# Tuning a minibinder against an IS200-like transposase domain

A tryptophan on a β-strand sits in the middle of this binding site, with a second tryptophan on the loop just beyond it. The target is a transposase IS200-like domain-containing protein from Acidobacteriota, and the design facing it is a helical minibinder of 65 residues.

Target sequence: MTYVITFACYGCHLHGTDSGSVDRTQNLPGTATIEPNSKRSEQERSQMDQPPYHLDRVRRDAVLKAIQEVCSNRCWSLLAAHVRSNHVHTVVDGEISPELIMNSFKSYASRRLNCLRLDPRGRKRWARHGSTRWLWKPQHVSAAMQYVIAEQGDAMSVLDGEHPD

Starting binder sequence: MTLKELRELLDKAVAEGTLEAMEKVAEQMKEVAKESADKYADDDAYDREFQELAKEMWKEIEKLQ

Structure prediction before any mutation:
Amino acid sequence: MTYVITFACYGCHLHGTDSGSVDRTQNLPGTATIEPNSKRSEQERSQMDQPPYHLDRVRRDAVLKAIQEVCSNRCWSLLAAHVRSNHVHTVVDGEISPELIMNSFKSYASRRLNCLRLDPRGRKRWARHGSTRWLWKPQHVSAAMQYVIAEQGDAMSVLDGEHPD
Amino acid sequence: MTLKELRELLDKAVAEGTLEAMEKVAEQMKEVAKESADKYADDDAYDREFQELAKEMWKEIEKLQ
């Protein structure tokens, strides 16, 4: 079964999350967003016990290697991956729950990030949930691979399973 | 097979409560995907319902592991 799996760094929002839809009206041209936004930001910061997590180049490369490692160890076919500064997209084929795949990605990624010794102990890295979708149509697999590899803006840490070199 | 029929198979497998029964549902969902790929290629409502069934199936399999 082929899945597209997306997960975010801690304190970062995915498009289509419940919290993301509230902020769209504040970003419209010609709206004053300073004062109302400060109260919302205060509540969000008071509910978070750590700042948002971001991936620099060294961390993105470590996360990508971790994803490749777990796919190799578990015999999952990694068709595409893109590690960006605040989220990860993957297209993966495996015969298990996509939620278990995503949790394995987070676990292996955290382990490799620990080995870099760049983060303090107990650093929260990943948002609680993510997005998983079964790509049960062949054209959905092709579209998801193109989206992950080519349609994310400037390339960061990216793997194309057809051209791994 | 229809998505309503798949829902009924899923409910029966959940009531049986075995990994073997749930794995048969997973295989049947793959067969329905093959049968439906051309007919429902651009049907967003069908795809959404298929995704909901798949998520329910995996949730129940995880309870058994």
């Amino acid at each position: 079964m082929t899945y597209v799996i997306t997960f975010a760094c801690y304190g970062c929002h995915l498009h289509g999350t419940d919290s993301g839809s509230v902020d769209r009206t504040q970003n419209l041209p010609g709206t004053a967003t300073i004062e109302p936004n400060s109260k919302r930001s205060e509540q969000e910061r008071s509910q978070m016990d750590q700042p948002p997590y971001h991936l620099d180049r060294v961390r993105r490369d470590a996360v990508l290697k971790a994803i490749q490692e777990v796919c190799s160890n578990r015999c999952w076919s990694l068709l595409a991956a893109h590690v960006r500064s605040n989220h990860v997209h993957t297209v993966v084929d495996g015969e298990i729950s996509p939620e278990l795949i995503m949790n394995s990605f987070k676990s292996y990624a955290s382990r490799r990030l620990n080995c870099l010794r760049l983060d303090p102990r107990g650093r929260k890295r990943w948002a609680r949930h993510g997005s998983t979708r079964w790509l049960w149509k062949p054209q959905h697999v092709s579209a998801a691979m193109q989206y992950v590899i080519a349609e994310q803006g400037d390339a960061m840490s990216v793997l194309d399973g057809e051209h791994p070199d | 097979m229809t998505l309503k029929e798949l829902r009924e198979l899923l409910d029966k497998a959940v009531a049986e409560g075995t990994l073997e029964a749930m794995e048969k549902v997973a295989e049947q969902m793959k067969e329905v995907a093959k049968e439906s790929a051309d007919k429902y290629a651009d049907d967003d409502a069908y795809d959404r319902e298929f995704q909901e069934l798949a998520k329910e199936m995996w949730k129940e399999i995880e309870k058994l592991q």

Every structure and binding effect here is computed, not measured.

At the start, binder helices 2 and 3 gather around the target's W134 and W136, while the loop between these helices reaches target K137. Each variant is built on the current lead, initially the starting design, and compared with it.

## D43P

Problem: Binder D43, in the connecting loop, only grazes target K137. Does D43P improve binding over the current lead?

Solution: No, predicted binding declines. Proline makes no lasting target contact, binder A41 loses its backbone hydrogen bond to K137, and binder E62 ends up near the similarly charged target E99. The loop's shape may depend on the aspartate.

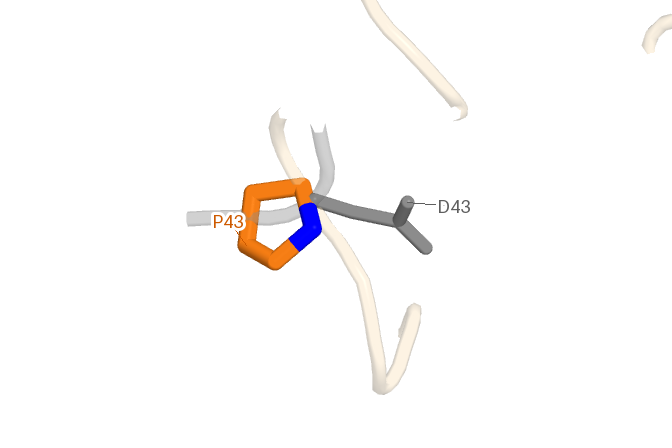
D43P has no target residue near enough to draw; close-ups show the old side chain in gray, the new one in orange and target residues in blue. In every panel, a dashed line is a polar contact in that particular model; the text counts only contacts that most of the models share.

## D42M

Problem: The neighboring loop residue, binder D42, also just brushes target K137. Were the binder to carry D42M, how would it fare?

Solution: Likely on par with the current lead, which stays. Methionine touches K137 just as lightly, suggesting that this side chain contributes little to the interface.

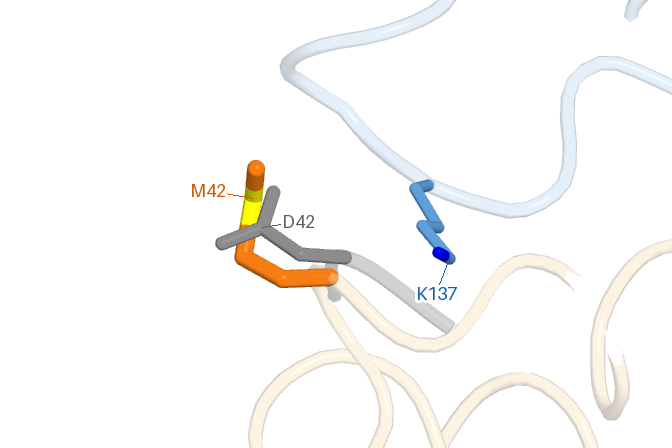
D42M is shown with target K137.

## A41I

Problem: Binder A41, also in the loop, makes a backbone hydrogen bond to target K137. Can I order A41I without losing binding?

Solution: Yes, binding is predicted to hold steady. Isoleucine keeps the bond and rests against target Q139, but the extra bulk brings no evident gain and is not carried forward.

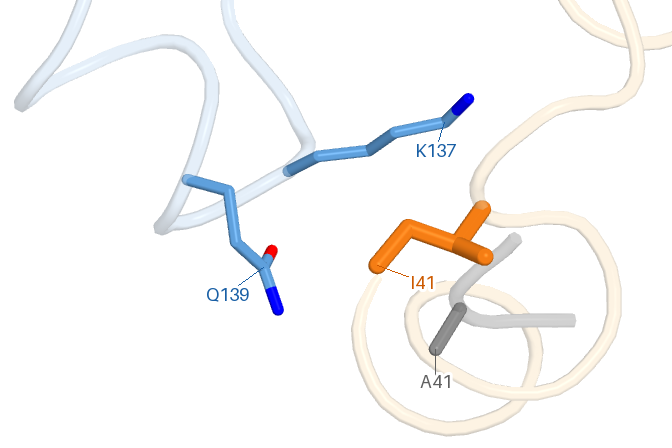
A41I is shown with target K137 and Q139.

## D43A

Problem: Binder D43 has only that faint contact with target K137. Should I worry that D43A might wreck binding?

Solution: Binding is indeed predicted to worsen. Alanine still skims K137, so the contacts don't explain the drop. Since proline also loses ground, the aspartate may support the loop's conformation or offer a useful charge near the lysine.

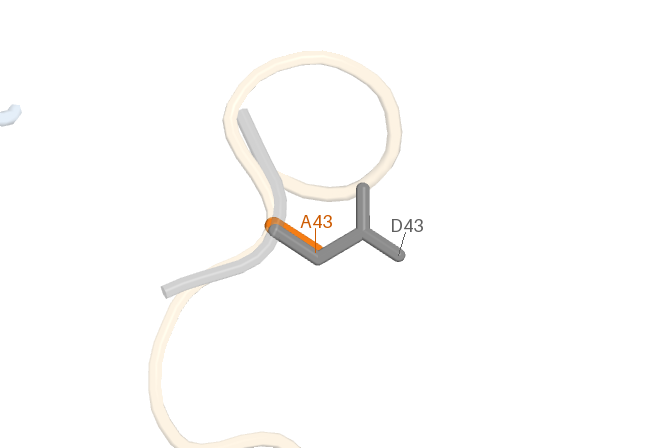
D43A is shown with no target residue close enough to draw.

## E62W

Problem: Binder E62, late in helix 3, hydrogen-bonds to target S97. Does the E62W variant bind better than the current lead?

Solution: No, modelled binding declines. Tryptophan lies against target L100 but gives up the S97 bond. Elsewhere, binder D47 meets target H140, and binder Q51 stops packing against target W134. The hydrophobic contact apparently cannot repay these losses.

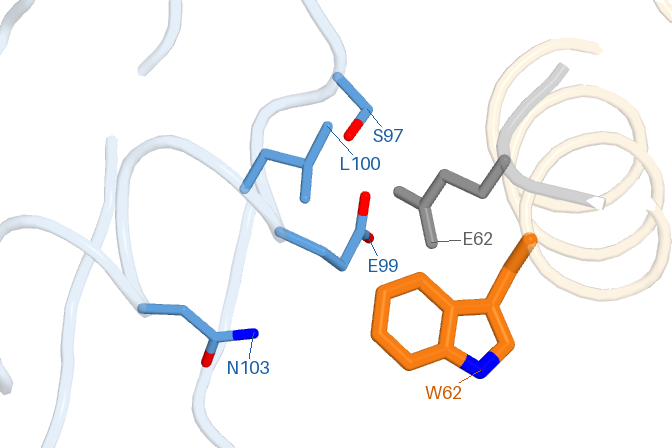
E62W is shown with target S97, E99, L100 and N103.

## A33V

Problem: Binder A33, in helix 2, sits against target W136. How would the binder fare with A33V?

Solution: Predicted binding is about the same, and alanine stays. Valine touches the same tryptophan, so there seems to be room for a slightly larger side chain but no reward for it.

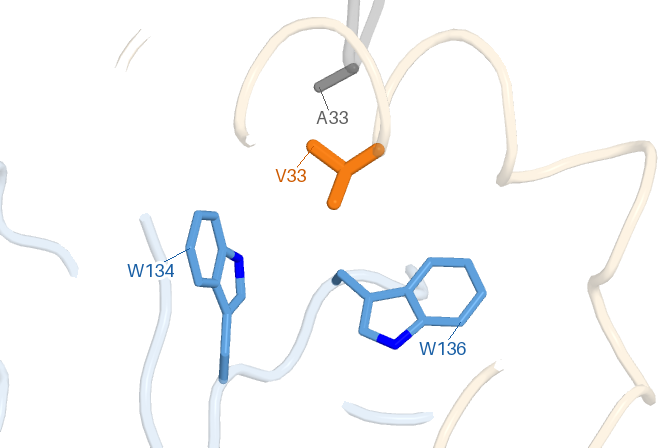
A33V is shown with target W134 and W136.

## D47G

Problem: Binder D47, in helix 3, forms a salt bridge with target R133 and a hydrogen bond to target W136. Is D47G safe to order?

Solution: No, binding is expected to fall sharply, and the binder can no longer be placed reliably on the target. Glycine removes the carboxylate behind both interactions, which is the likely cause, and may also loosen the helix.

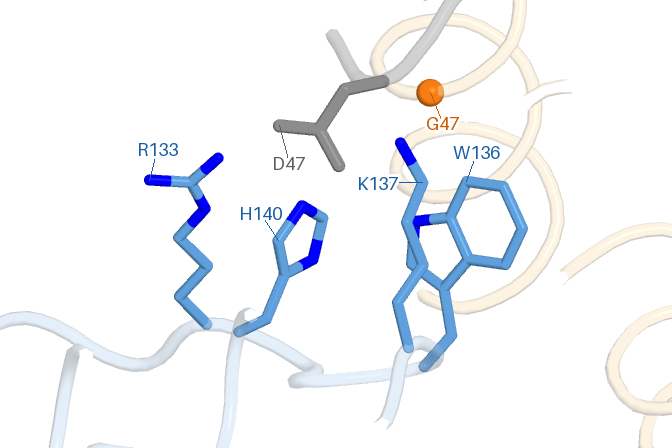
D47G is shown with target R133, W136, K137 and H140.

## A41E

Problem: Back in the loop, binder A41 has its backbone hydrogen bond to target K137. I'm worried A41E might spoil binding. Should I be?

Solution: No, the prediction leaves binding about where it is, and the current lead stands. Glutamate only grazes target K137 and Q139, without the backbone bond. An acid near a lysine does not guarantee a salt bridge.

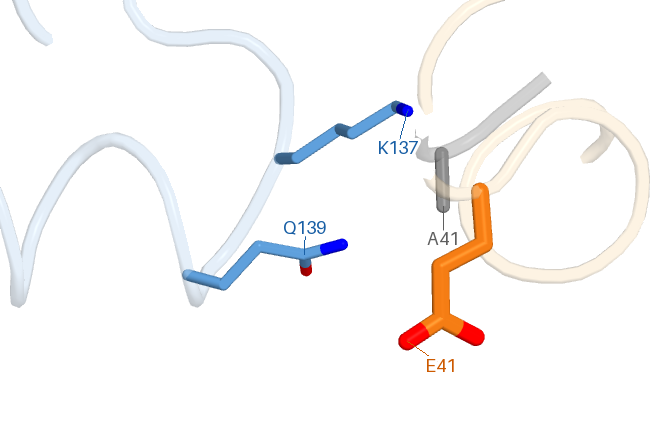
A41E is shown with target K137 and Q139.

## D42T

Problem: Binder D42 makes only glancing contact with target K137. Does D42T improve on the current lead?

Solution: No, predicted binding is on a par, so aspartate remains. Threonine, like methionine, hardly reaches K137, which fits a tolerant position at the interface's edge.

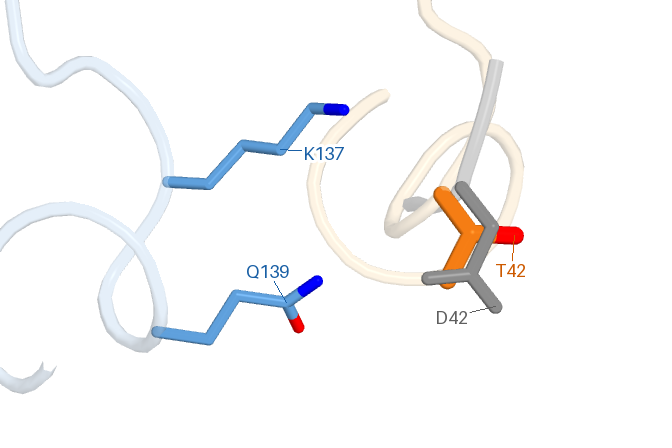
D42T is shown with target K137 and Q139.

## A41P

Problem: Binder A41 meets the target through its backbone hydrogen bond to K137. Were the binder to carry A41P, how would it do?

Solution: Better, by prediction, and this variant becomes the current lead. P41 makes backbone hydrogen bonds to target K137 and Q139, and binder A33 gains contact with target W134. Binder D47 trades its hydrogen bond to target W136 for packing and gains a salt bridge to K137, while binder Y46 leaves W136. Proline restricts the backbone as isoleucine and glutamate cannot, so it may hold the loop in a favorable shape.

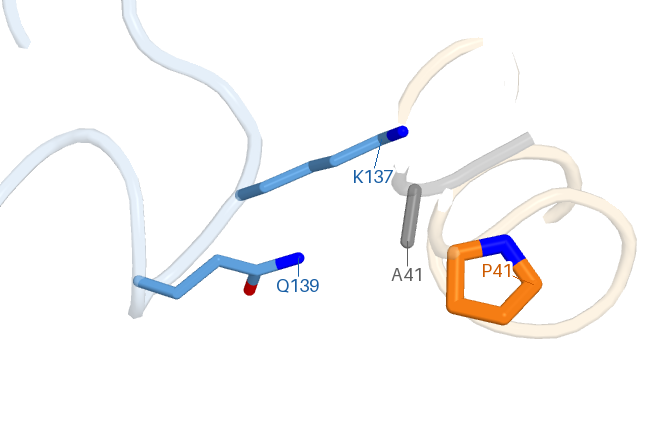
A41P is shown with target K137 and Q139.

## Q65W

Problem: Q65, the binder's C-terminal residue, lightly brushes target L100. Can I order Q65W without sacrificing binding?

Solution: No, computed binding drops. Tryptophan does settle against L100, and binder E62 adds packing with target S97, so the contacts offer no clear reason for the loss.

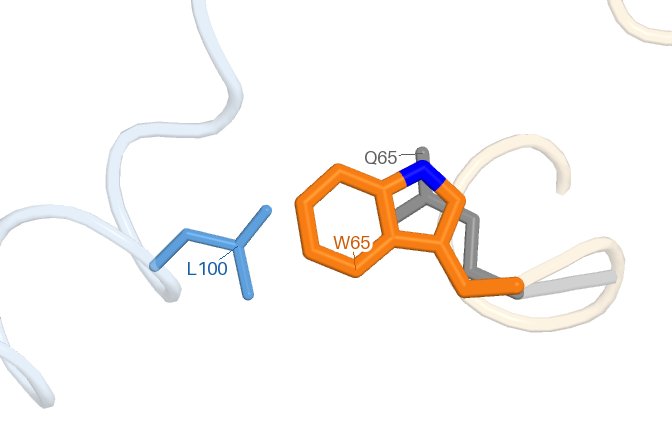
Q65W is shown with target L100.

## W58Y

Problem: Binder W58, in helix 3, covers target M1, I96, S97 and P98. Should I be nervous about W58Y?

Solution: Yes, binding is predicted to become far worse. Tyrosine keeps S97 and P98, and both packs against and hydrogen-bonds to target Y3, but it loses M1 and I96. Its single ring is probably too small for this largely hydrophobic patch.

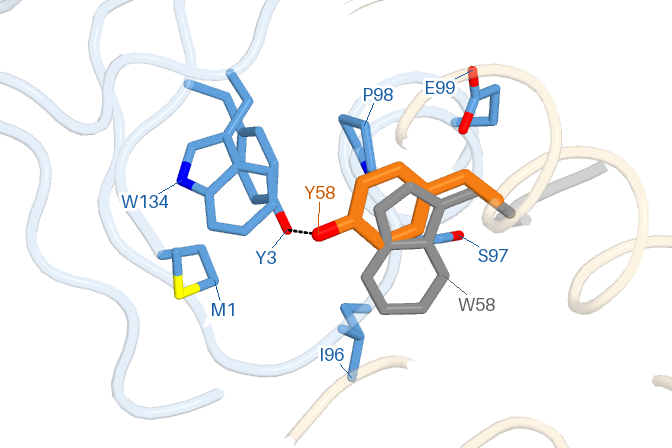
W58Y is shown with target M1, Y3, I96, S97, P98, E99 and W134.

## Q51I

Problem: Binder Q51, in helix 3, lies against target R133, W134 and W136 and hydrogen-bonds to the W134 backbone. Does Q51I improve binding?

Solution: No, predicted binding declines steeply, and no trustworthy bound arrangement emerges. Isoleucine's side chain cannot hydrogen-bond, so it probably leaves a backbone group on the target's strand without a partner.

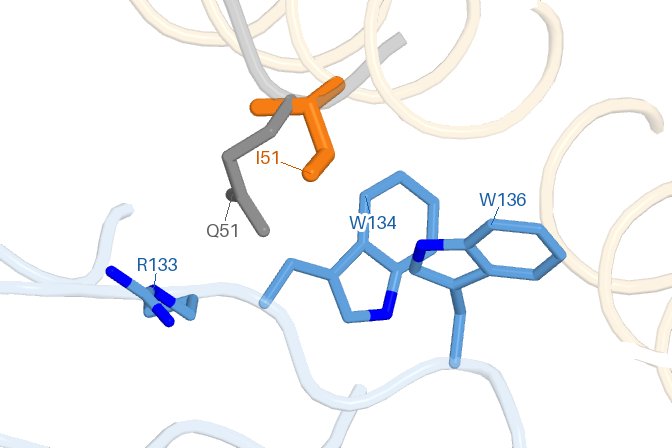
Q51I is shown with target R133, W134 and W136.

## D47V

Problem: In the current lead, binder D47 rests on target W136 and forms a salt bridge with target K137. How would D47V fare?

Solution: Likely far worse, with the modelled binder finding no convincing position on the target. Valine offers bulk that glycine lacks, yet both fare badly, which points to the missing carboxylate.

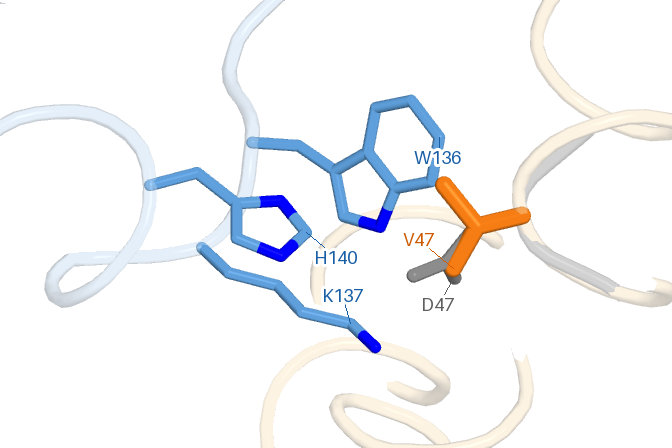
D47V is laid onto the earlier design's pose, with target W136, K137 and H140.

## E62D

Problem: Binder E62 hydrogen-bonds to target S97 but sits near another negative charge, target E99. Can I order E62D without losing binding?

Solution: Yes, binding is expected to improve, and E62D joins A41P in the current lead. Aspartate keeps the S97 bond that tryptophan gives up, and it no longer crowds E99. The shorter side chain plausibly eases the repulsion.

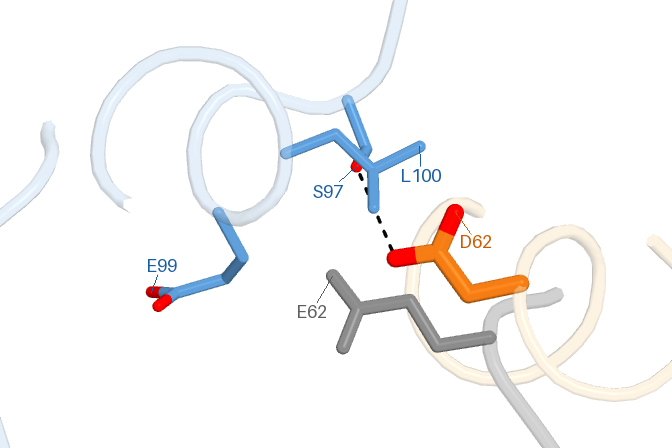
E62D is shown with target S97, E99 and L100.

## F50M

Problem: Binder F50, in helix 3, presses against target W134 and W136. I'm worried F50M might wreck binding. Should I be?

Solution: No, it is predicted to enhance binding, and the current lead takes on this mutation too. Methionine touches both tryptophans, while packing lapses between binder K30 and W134 and between binder Q51 and target R133. These contacts don't explain the gain, though a flexible chain may fit the rings more comfortably.

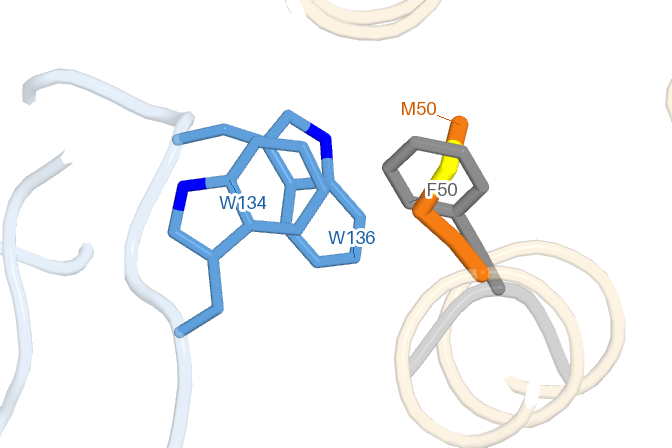
F50M is shown with target W134 and W136.

## Q51E

Problem: Binder Q51 still hydrogen-bonds to the backbone of target W134 and touches both W134 and W136. Does Q51E bind better than the current lead?

Solution: No, predicted binding declines. Glutamate keeps a backbone bond and meets target R133, but loses packing with both tryptophans. A charge may suit this aromatic setting less than a neutral amide does, while the surviving bond may explain why the loss is milder than with isoleucine.

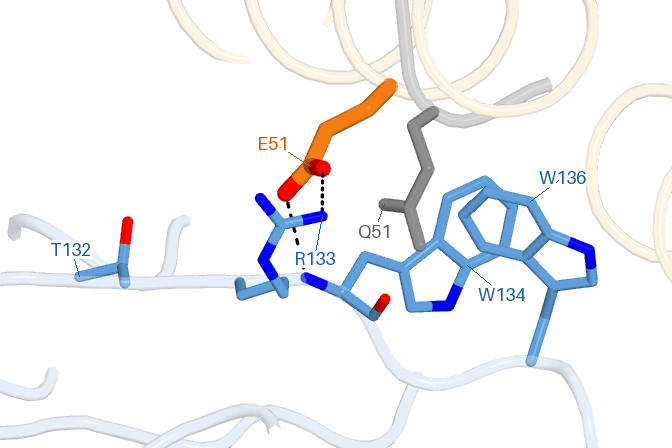
Q51E is shown with target T132, R133, W134 and W136.

## The resulting design

The best design overall carries A41P, F50M and E62D. It is predicted to bind far better than the start, and its interface is modelled with confidence.

Final binder sequence: MTLKELRELLDKAVAEGTLEAMEKVAEQMKEVAKESADKYPDDDAYDREMQELAKEMWKEIDKLQ

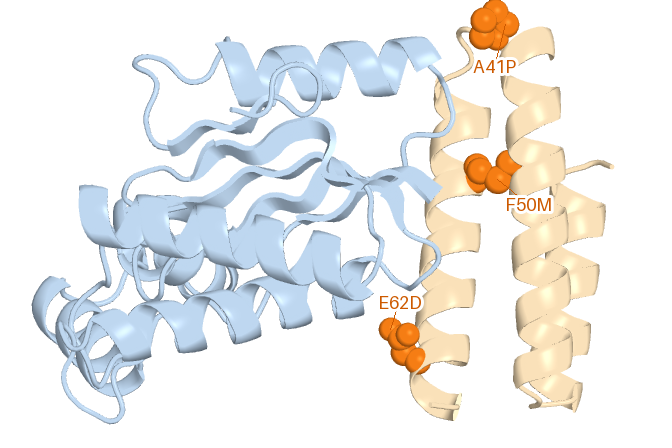
The whole final complex shows the target in pale blue and the binder in pale orange, with side chains that differ from the start as orange spheres.

## What this target wants

The predictions favor a hydrophobic cradle for target W134 and W136, formed by binder M29, A33, M50 and A54, with methionine preferred to phenylalanine at 50. Beside it they favor two polar anchors: binder Q51, a neutral amide bonded to the W134 backbone, and binder D47, an acid paired with target K137.

Farther along helix 3, they favor tryptophan at 58 to span target M1, I96, S97 and P98, and a short acid at 62 that reaches S97 while avoiding target E99. In the binder's loop, proline is preferred at 41 and aspartate at 43, while 42 tolerates both replacements tried.

The changes to avoid in the binder, by these predictions, are removing the acid at 47 or 43, making 51 hydrophobic or acidic, shrinking the ring at 58, and placing tryptophan at 62 or 65 against target L100.